# A helical minibinder against ribosome hibernation promoting factor

The starting design is a 91-residue minibinder that lays its second helix across the ribosome hibernation promoting factor of Pseudomonadaceae, with a loop and its third helix touching alongside. All structures and effects described here come from a structure prediction model, and real binding may differ.

The target sequence is: MQVLVNSGKHVASSMAFKEDISSRVRSKLQRYEDHLTRIEVHLSDENALKSGPQDKRCKVEARMKGRDPMTVSHDAEEMHQAIDGAMNKLTNALDRNLGKDAKNWTH

The starting binder sequence is: SREDKRRVRRILREIAREIAEEYGLEPGSPLTEEELYLLLFFMLEDMQEAKGEPLPPSEFARKHAGELRRAAREAAERARRIARERARRRQ

In silico complex, binder last:
């Protein structure tokens, strides 16, 4: 499973940071790894000109083996909340999508 | 709670600042203070899940601040190694 992290304008973009986020995304998706080919994480600071509390966004695109890709997103006050929210939405969507054909996902 | 989340942010910002000063992390560094602060949230989450202690996140962070500092130092050192390797390849 390939994991890519992309940062938009005004968002943290160092290589070490992206590698750490990529590693954590891979760990959270470990139980789905046999069904996934590619995960793209897009981090952005939306509405920097608006006075709103939820201007951080994480969008995740998941490419699956033999299925249509999935896209989820989550907005939050802090980037870690945006990432966690998007990942929770993704795992919930994966459970629903794969649950129709599911075998036991545990060892 | 909102107050607990504010306490967590304060604790992790203090740790990120301490490690950033120790390693001279600045804009343009292989890892910035803000990036380290974000990573600390994930470090905290992973530690809470692994240990399973029934503590509010802020109390957990305070109790295990030494471990969080060690994890943050490791991230900063790894980033420095990545940067040194890239500088060597340019020659």
């Amino acid at each position: 499973m390939q994991v890519l992290v992309n940062s938009g304008k005004h968002v943290a973009s160092s290589m070490a940071f992206k590698e750490d986020i990529s590693s954590r995304v891979r760990s959270k998706l470990q139980r789905y790894e046999d069904h996934l080919t590619r995960i793209e994480v897009h981090l952005s600071d939306e509405n920097a000109l608006k006075s709103g509390p939820q201007d951080k966004r994480c969008k995740v695109e998941a490419r699956m083996k033999g299925r249509d890709p999935m896209t989820v997103s989550h907005d939050a006050e802090e980037m870690h909340q945006a990432i966690d929210g998007a990942m929770n939405k993704l795992t919930n969507a994966l459970d629903r999508n794969l649950g129709k054909d599911a075998k036991n996902w545990t060892h | 709670s909102r107050e607990d989340k504010r306490r967590v942010r304060r604790i992790l910002r203090e740790i990120a600042r301490e490690i950033a000063e120790e390693y001279g992390l600045e804009p343009g560094s292989p890892l910035t203070e803000e990036e380290l602060y974000l990573l600390l949230f994930f470090m905290l989450e992973d530690m809470q899940e692994a240990k399973g202690e029934p503590l509010p996140p802020s109390e957990f962070a305070r109790k295990h601040a030494g471990e969080l500092r060690r994890a943050a130092r490791e991230a900063a050192e790894r980033a420095r190694r990545i940067a040194r390797e890239r500088a060597r390849r340019r020659q």

On helix 2, the binder's L38 and L39 rest against the target's F17, and its F42 sits among the target's I21, R24, H80 and I83. The binder's E35 meets a target loop at one end of this patch, and its D46 pairs with the target's R24 at the other. Each candidate carries one binder mutation and is compared with the working design, the best so far.

## Facing the target's loop

Is the E35K candidate a stronger binder? No, it is predicted to be far weaker. The glutamate hydrogen-bonds to the backbone of the target's S13 and S14 and to the S14 side chain, while touching A12 and F17. Lysine cannot accept hydrogen bonds, and the model finds no reliable placement for this binder.

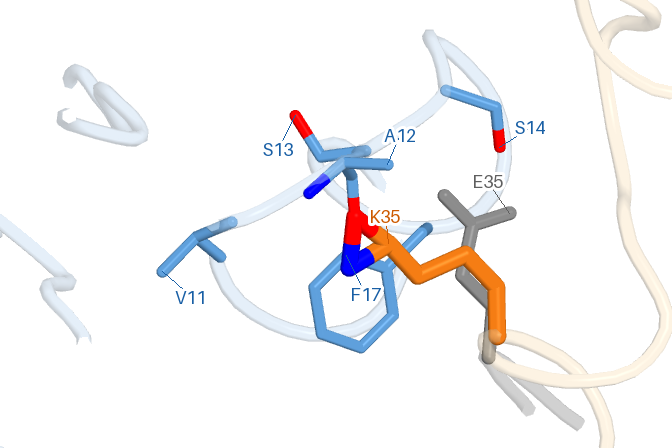
E35K beside the target's V11, A12, S13, S14 and F17, with the old side chain in gray, the new in orange and target residues in blue. Throughout, dashed lines are the polar contacts of just the one model drawn; the description keeps to bonds found in a majority of the models.

Does E35S cost us anything? Yes, a great deal of predicted binding, and the docking becomes uncertain. Serine can accept a hydrogen bond, but it is probably too short to reach the target's loop as glutamate does.

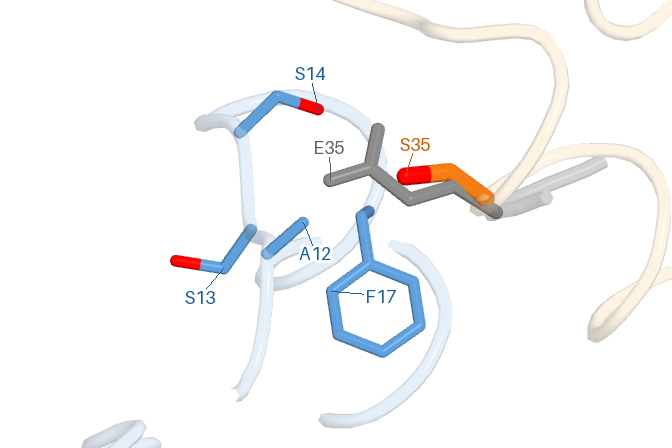
E35S with the target's A12, S13, S14 and F17.

Is E35V worth pursuing? No, it is expected to bind much worse, again without a trustworthy position on the target. Valine is short and nonpolar, with nothing to replace glutamate's hydrogen bonds. We keep the starting design.

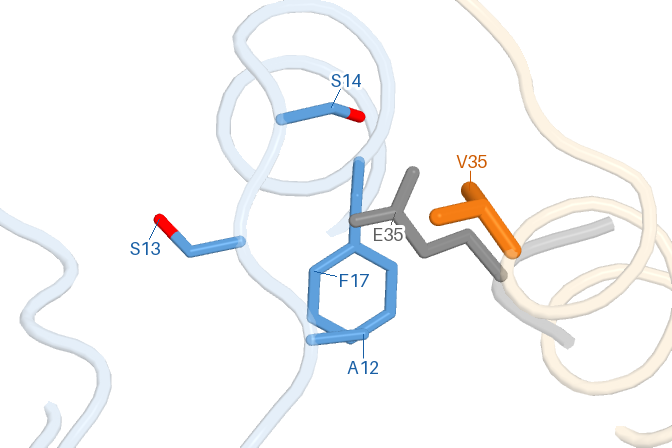
E35V near target residues A12, S13, S14 and F17.

## Around the rim of the interface

Is the I82M candidate worse than the working design? No, its predicted binding is better. On helix 3, isoleucine touches only the target's A16, whereas methionine also reaches M15 and E19. The longer, flexible chain seems to spread over more of that target helix. I82M enters the working design.

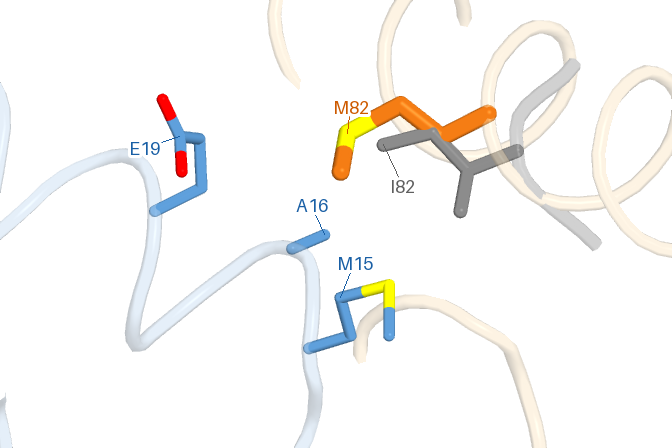
I82M with the target's M15, A16 and E19.

Where does E45K land: better, worse or level? About level, in the prediction. In the working design, this helix 2 glutamate forms a salt bridge with the target's R24 but lies close to its like-charged D84. Lysine pairs with D84 instead, apparently an even trade, so E45 stays.

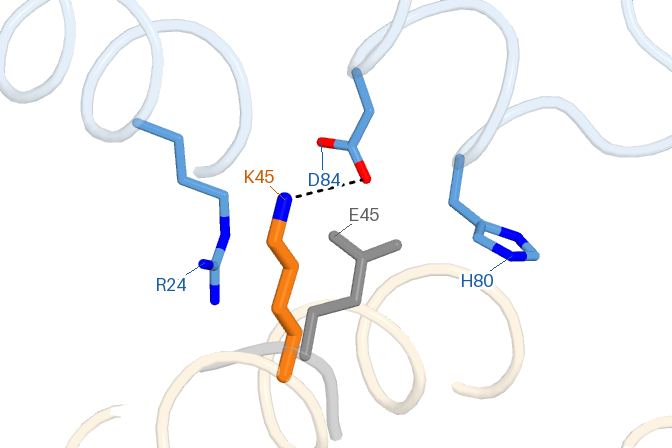
E45K among the target's R24, H80 and D84.

Does E35Y make a stronger binder? No, the model expects a weaker one. Tyrosine keeps contact with the target's F17 but gives up the loop, hydrogen-bonding to D20 instead. The binder shifts: its Y37 and L38 gain the target's E78 and I83, respectively, while its L31 loses A16 and F17 and its L39 loses F17. The new contacts apparently cannot repay those losses.

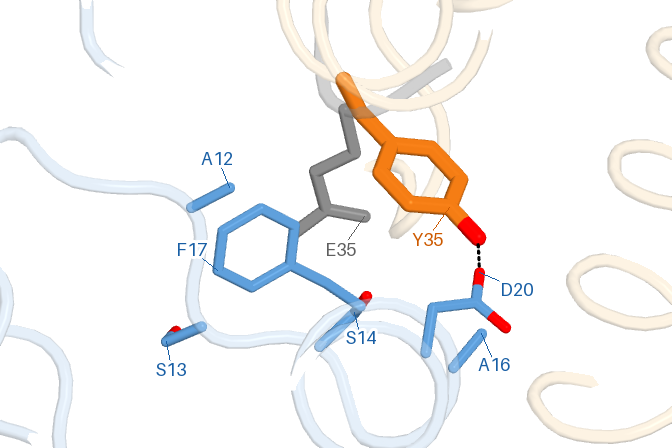
E35Y with the target's A12, S13, S14, A16, F17 and D20.

Is there a price for E35Q? Yes, a large one in computed binding. Glutamine still touches the target's F17, but hydrogen-bonds to the backbone of A12 in place of S13 and S14. The binder's L31 and R86 also lose the target's A16 and M15, respectively. Since glutamine is nearly glutamate's shape, the loop probably needs the charged carboxylate itself.

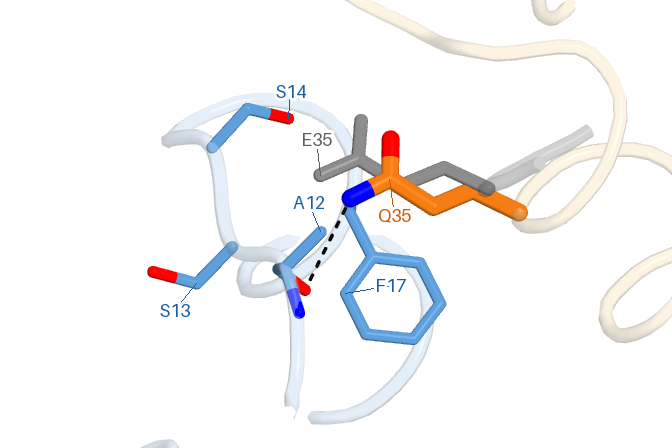
E35Q beside the target's A12, S13, S14 and F17.

## The nonpolar core and its borders

Should we pursue F42L? No, it is predicted to bind worse. Leucine stays against the target's R24 and H80, and its backbone hydrogen-bonds to R24, but it loses I21 and I83. The smaller side chain seems unable to fill the space that the ring occupies.

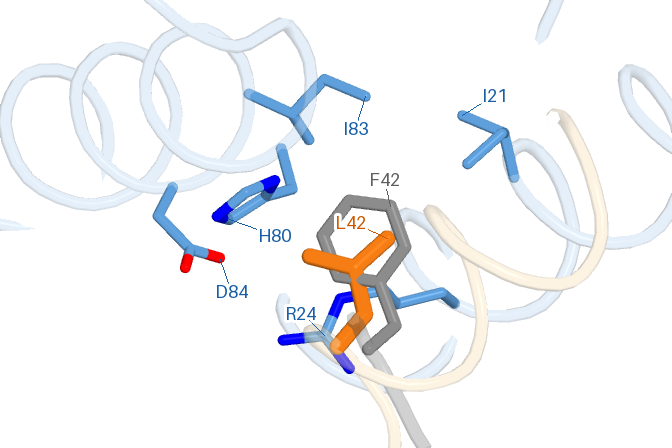
F42L among the target's I21, R24, H80, I83 and D84.

Does L38F fall behind the working design? Yes, its modelled binding is worse. Leucine touches both F17 and M79 of the target, while phenylalanine keeps only F17. A broad, rigid ring may fit poorly between them.

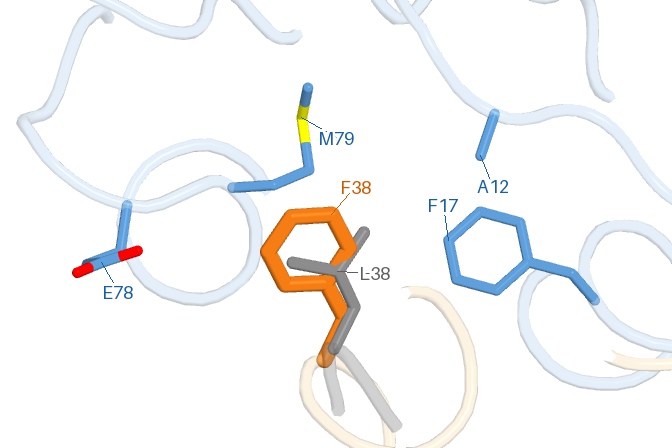
L38F with the target's A12, F17, E78 and M79.

Would you call E45Y better, worse or a tie? Far worse, by prediction. The salt-bridging glutamate gives way to a bulky, uncharged ring, which may crowd the spot by the target's R24 and D84. The model cannot settle on a placement, so there are no new contacts to check that against.

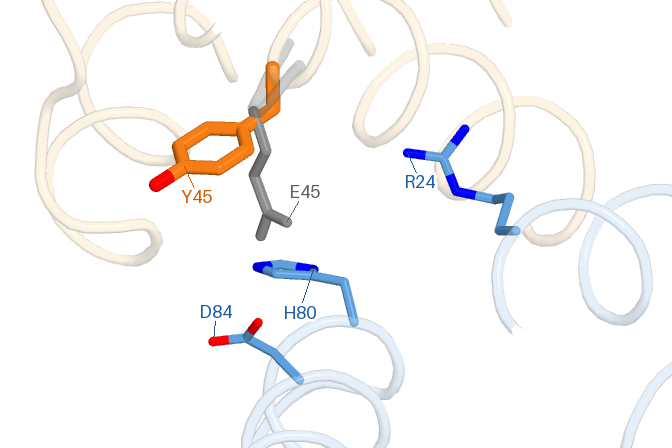
E45Y near the target's R24, H80 and D84.

Does E45A bind more strongly? No, it is expected to bind more weakly. Alanine removes the like charge near the target's D84, but also the bridge to R24, and makes no lasting contact of its own. Taken with the lysine result, this suggests that the position benefits from a salt bridge to either partner.

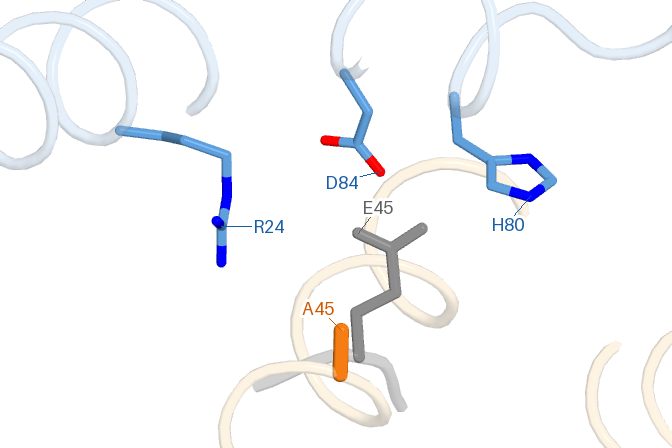
E45A with the target's R24, H80 and D84.

Do we give anything up with L31F? Yes, predicted binding falls. From the binder's loop, leucine touches the target's A16 and F17, while phenylalanine holds only A16. As at position 38, a larger side chain ends up with fewer partners, and losing F17 is the likely cost.

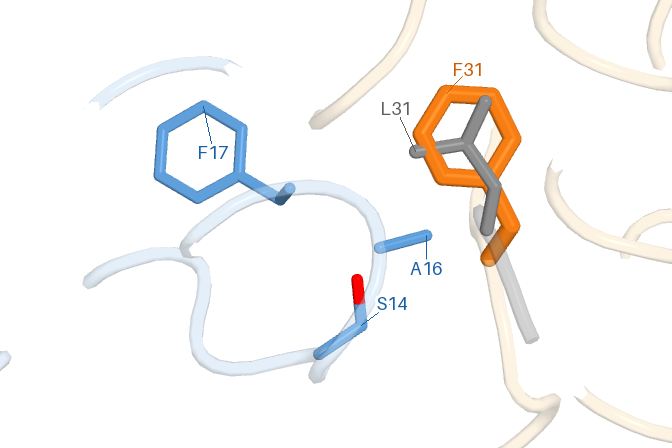
L31F beside the target's S14, A16 and F17.

Is E35K worth pursuing now that the binder carries M82? No, it is again predicted to bind far worse, with no dependable docking. The added contacts on helix 3 do not appear to make up for glutamate's hydrogen bonds to the target's loop.

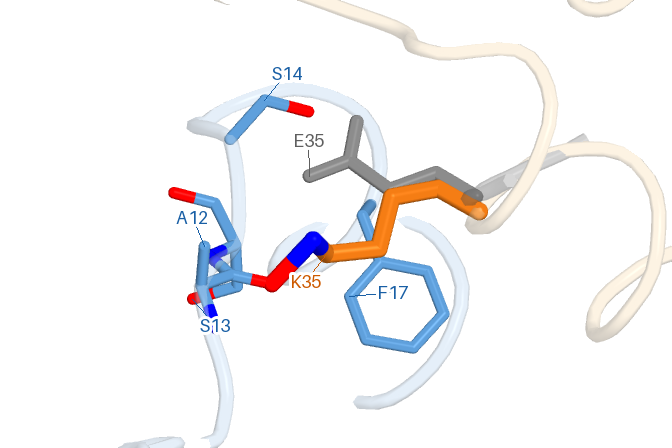
E35K with the target's A12, S13, S14 and F17.

Is L38I worse than the working design? No, it is predicted to be far better. Isoleucine touches the same target residues as leucine, F17 and M79. Elsewhere, R9 on the binder's helix 1 gains the target's E78, and the binder's L31 loses A16. Branching closer to the backbone may give a snugger fit, though the contacts do not explain so large a gain. The working design now carries L38I and I82M.

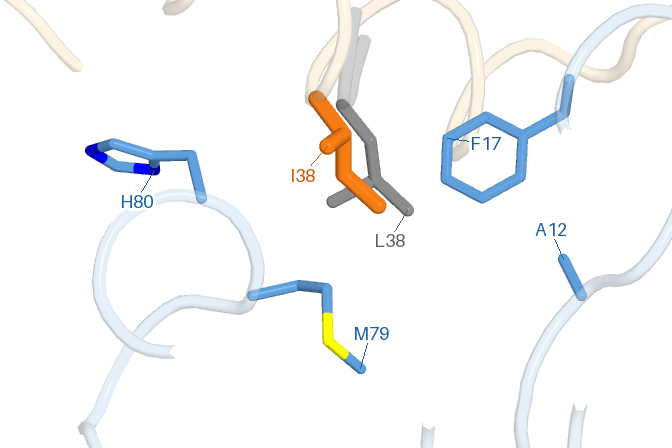
L38I among the target's A12, F17, M79 and H80.

## Along the target's D20 and R24

How does D46M compare: ahead, behind or even? Far behind in predicted binding. Aspartate forms a salt bridge with the target's R24, whereas uncharged methionine finds no stable partner. The binder's Y37 gains a hydrogen bond to the target's E78, and its E45 a salt bridge to K28, but these seem poor substitutes.

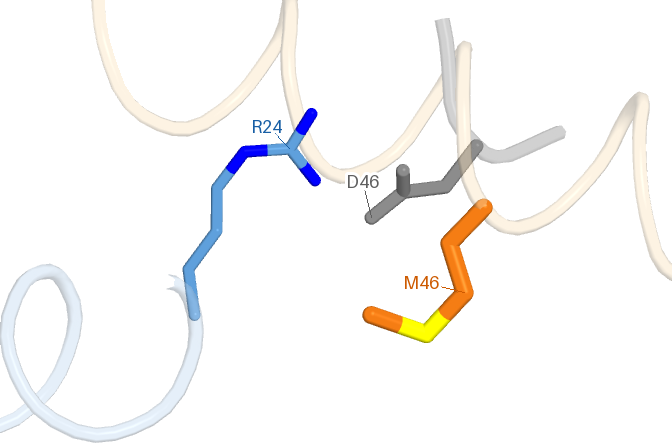
D46M beside the target's R24.

Is the F42Y candidate a stronger binder? No, the prediction is weaker. Tyrosine keeps the target's I21, R24 and H80, adds hydrogen bonds to D84 and the H80 backbone, and loses I83. The binder's Y37 gains the target's E78, while its E45 loses the bridge to R24. Both leucine and tyrosine give up I83 here, which suggests that this nonpolar contact matters more than added hydrogen bonds.

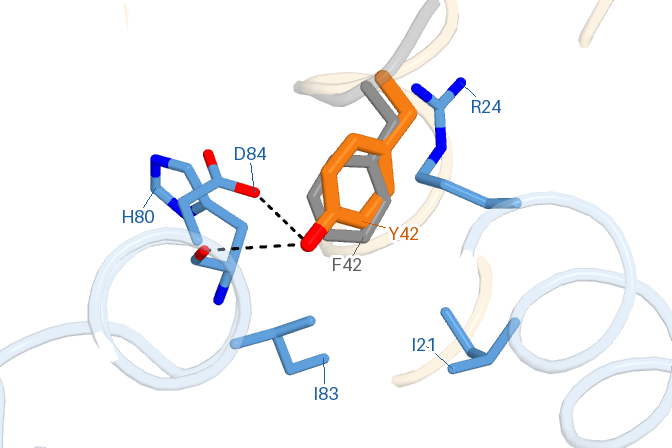
F42Y among the target's I21, R24, H80, I83 and D84.

Does E45K cost anything with I38 in place? No, predicted binding roughly holds. Once more, a salt bridge to the target's R24 is exchanged for one to D84. With no clear gain, the working design keeps E45.

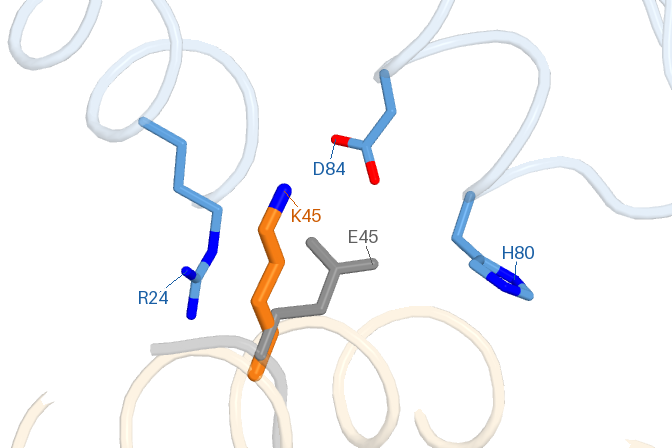
E45K with the target's R24, H80 and D84.

Is L39Y worth following up? No, it is expected to bind much worse. Leucine lies against the target's F17 and D20, but tyrosine touches only D20. Its ring probably cannot tuck in beside F17 as leucine does.

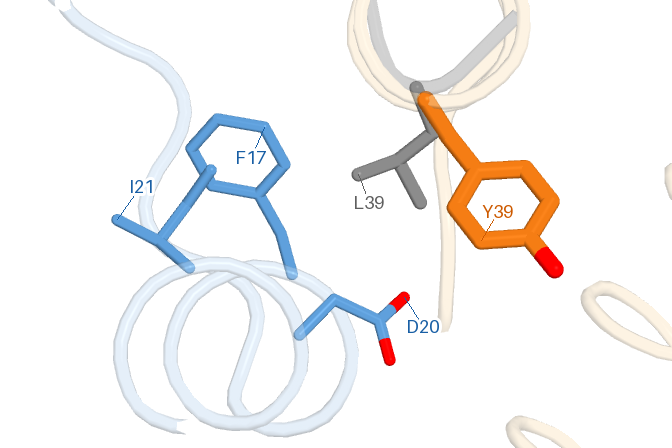
L39Y near the target's F17, D20 and I21.

Does L39R do worse than the working design? Yes, far worse in the model. Arginine forms a salt bridge with the target's D20 but leaves F17. The binder's L31 also loses F17, and its R78 loses its own bridge to D20. The new charge pair seems merely to replace an existing one, at the expense of nonpolar contact.

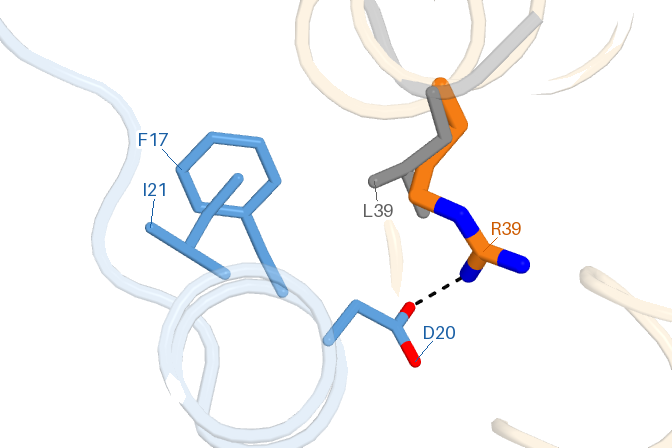
L39R with the target's F17, D20 and I21.

## What this target wants

The best design overall carries L38I and I82M, and is predicted to bind far better than the starting design.

Its sequence is: SREDKRRVRRILREIAREIAEEYGLEPGSPLTEEELYILLFFMLEDMQEAKGEPLPPSEFARKHAGELRRAAREAAERARRMARERARRRQ

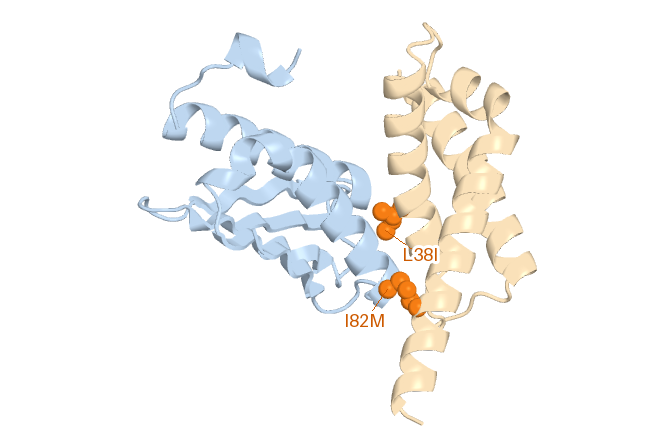
The final complex, with the target in pale blue, the binder in pale orange and the side chains that differ from the start as orange spheres.

The predictions favor aliphatic side chains around the target's F17: leucine at binder positions 31 and 39, and isoleucine at 38, which also touches M79. They favor phenylalanine at 42, reaching the target's I21 and I83, and methionine at 82, lying along its M15, A16 and E19.

At the ends of this patch, they favor glutamate at binder position 35, hydrogen-bonded to the target's S13 and S14, and aspartate at 46, paired with its R24. Position 45 accepts either glutamate or lysine, each of which finds a salt bridge.

The changes to avoid, on these predictions, are replacing the binder's E35 even with glutamine, removing the charge at 45 or 46, putting aromatic rings at 31, 38 or 39, and trading nonpolar contact with the target's F17 or I83 for a new polar bond.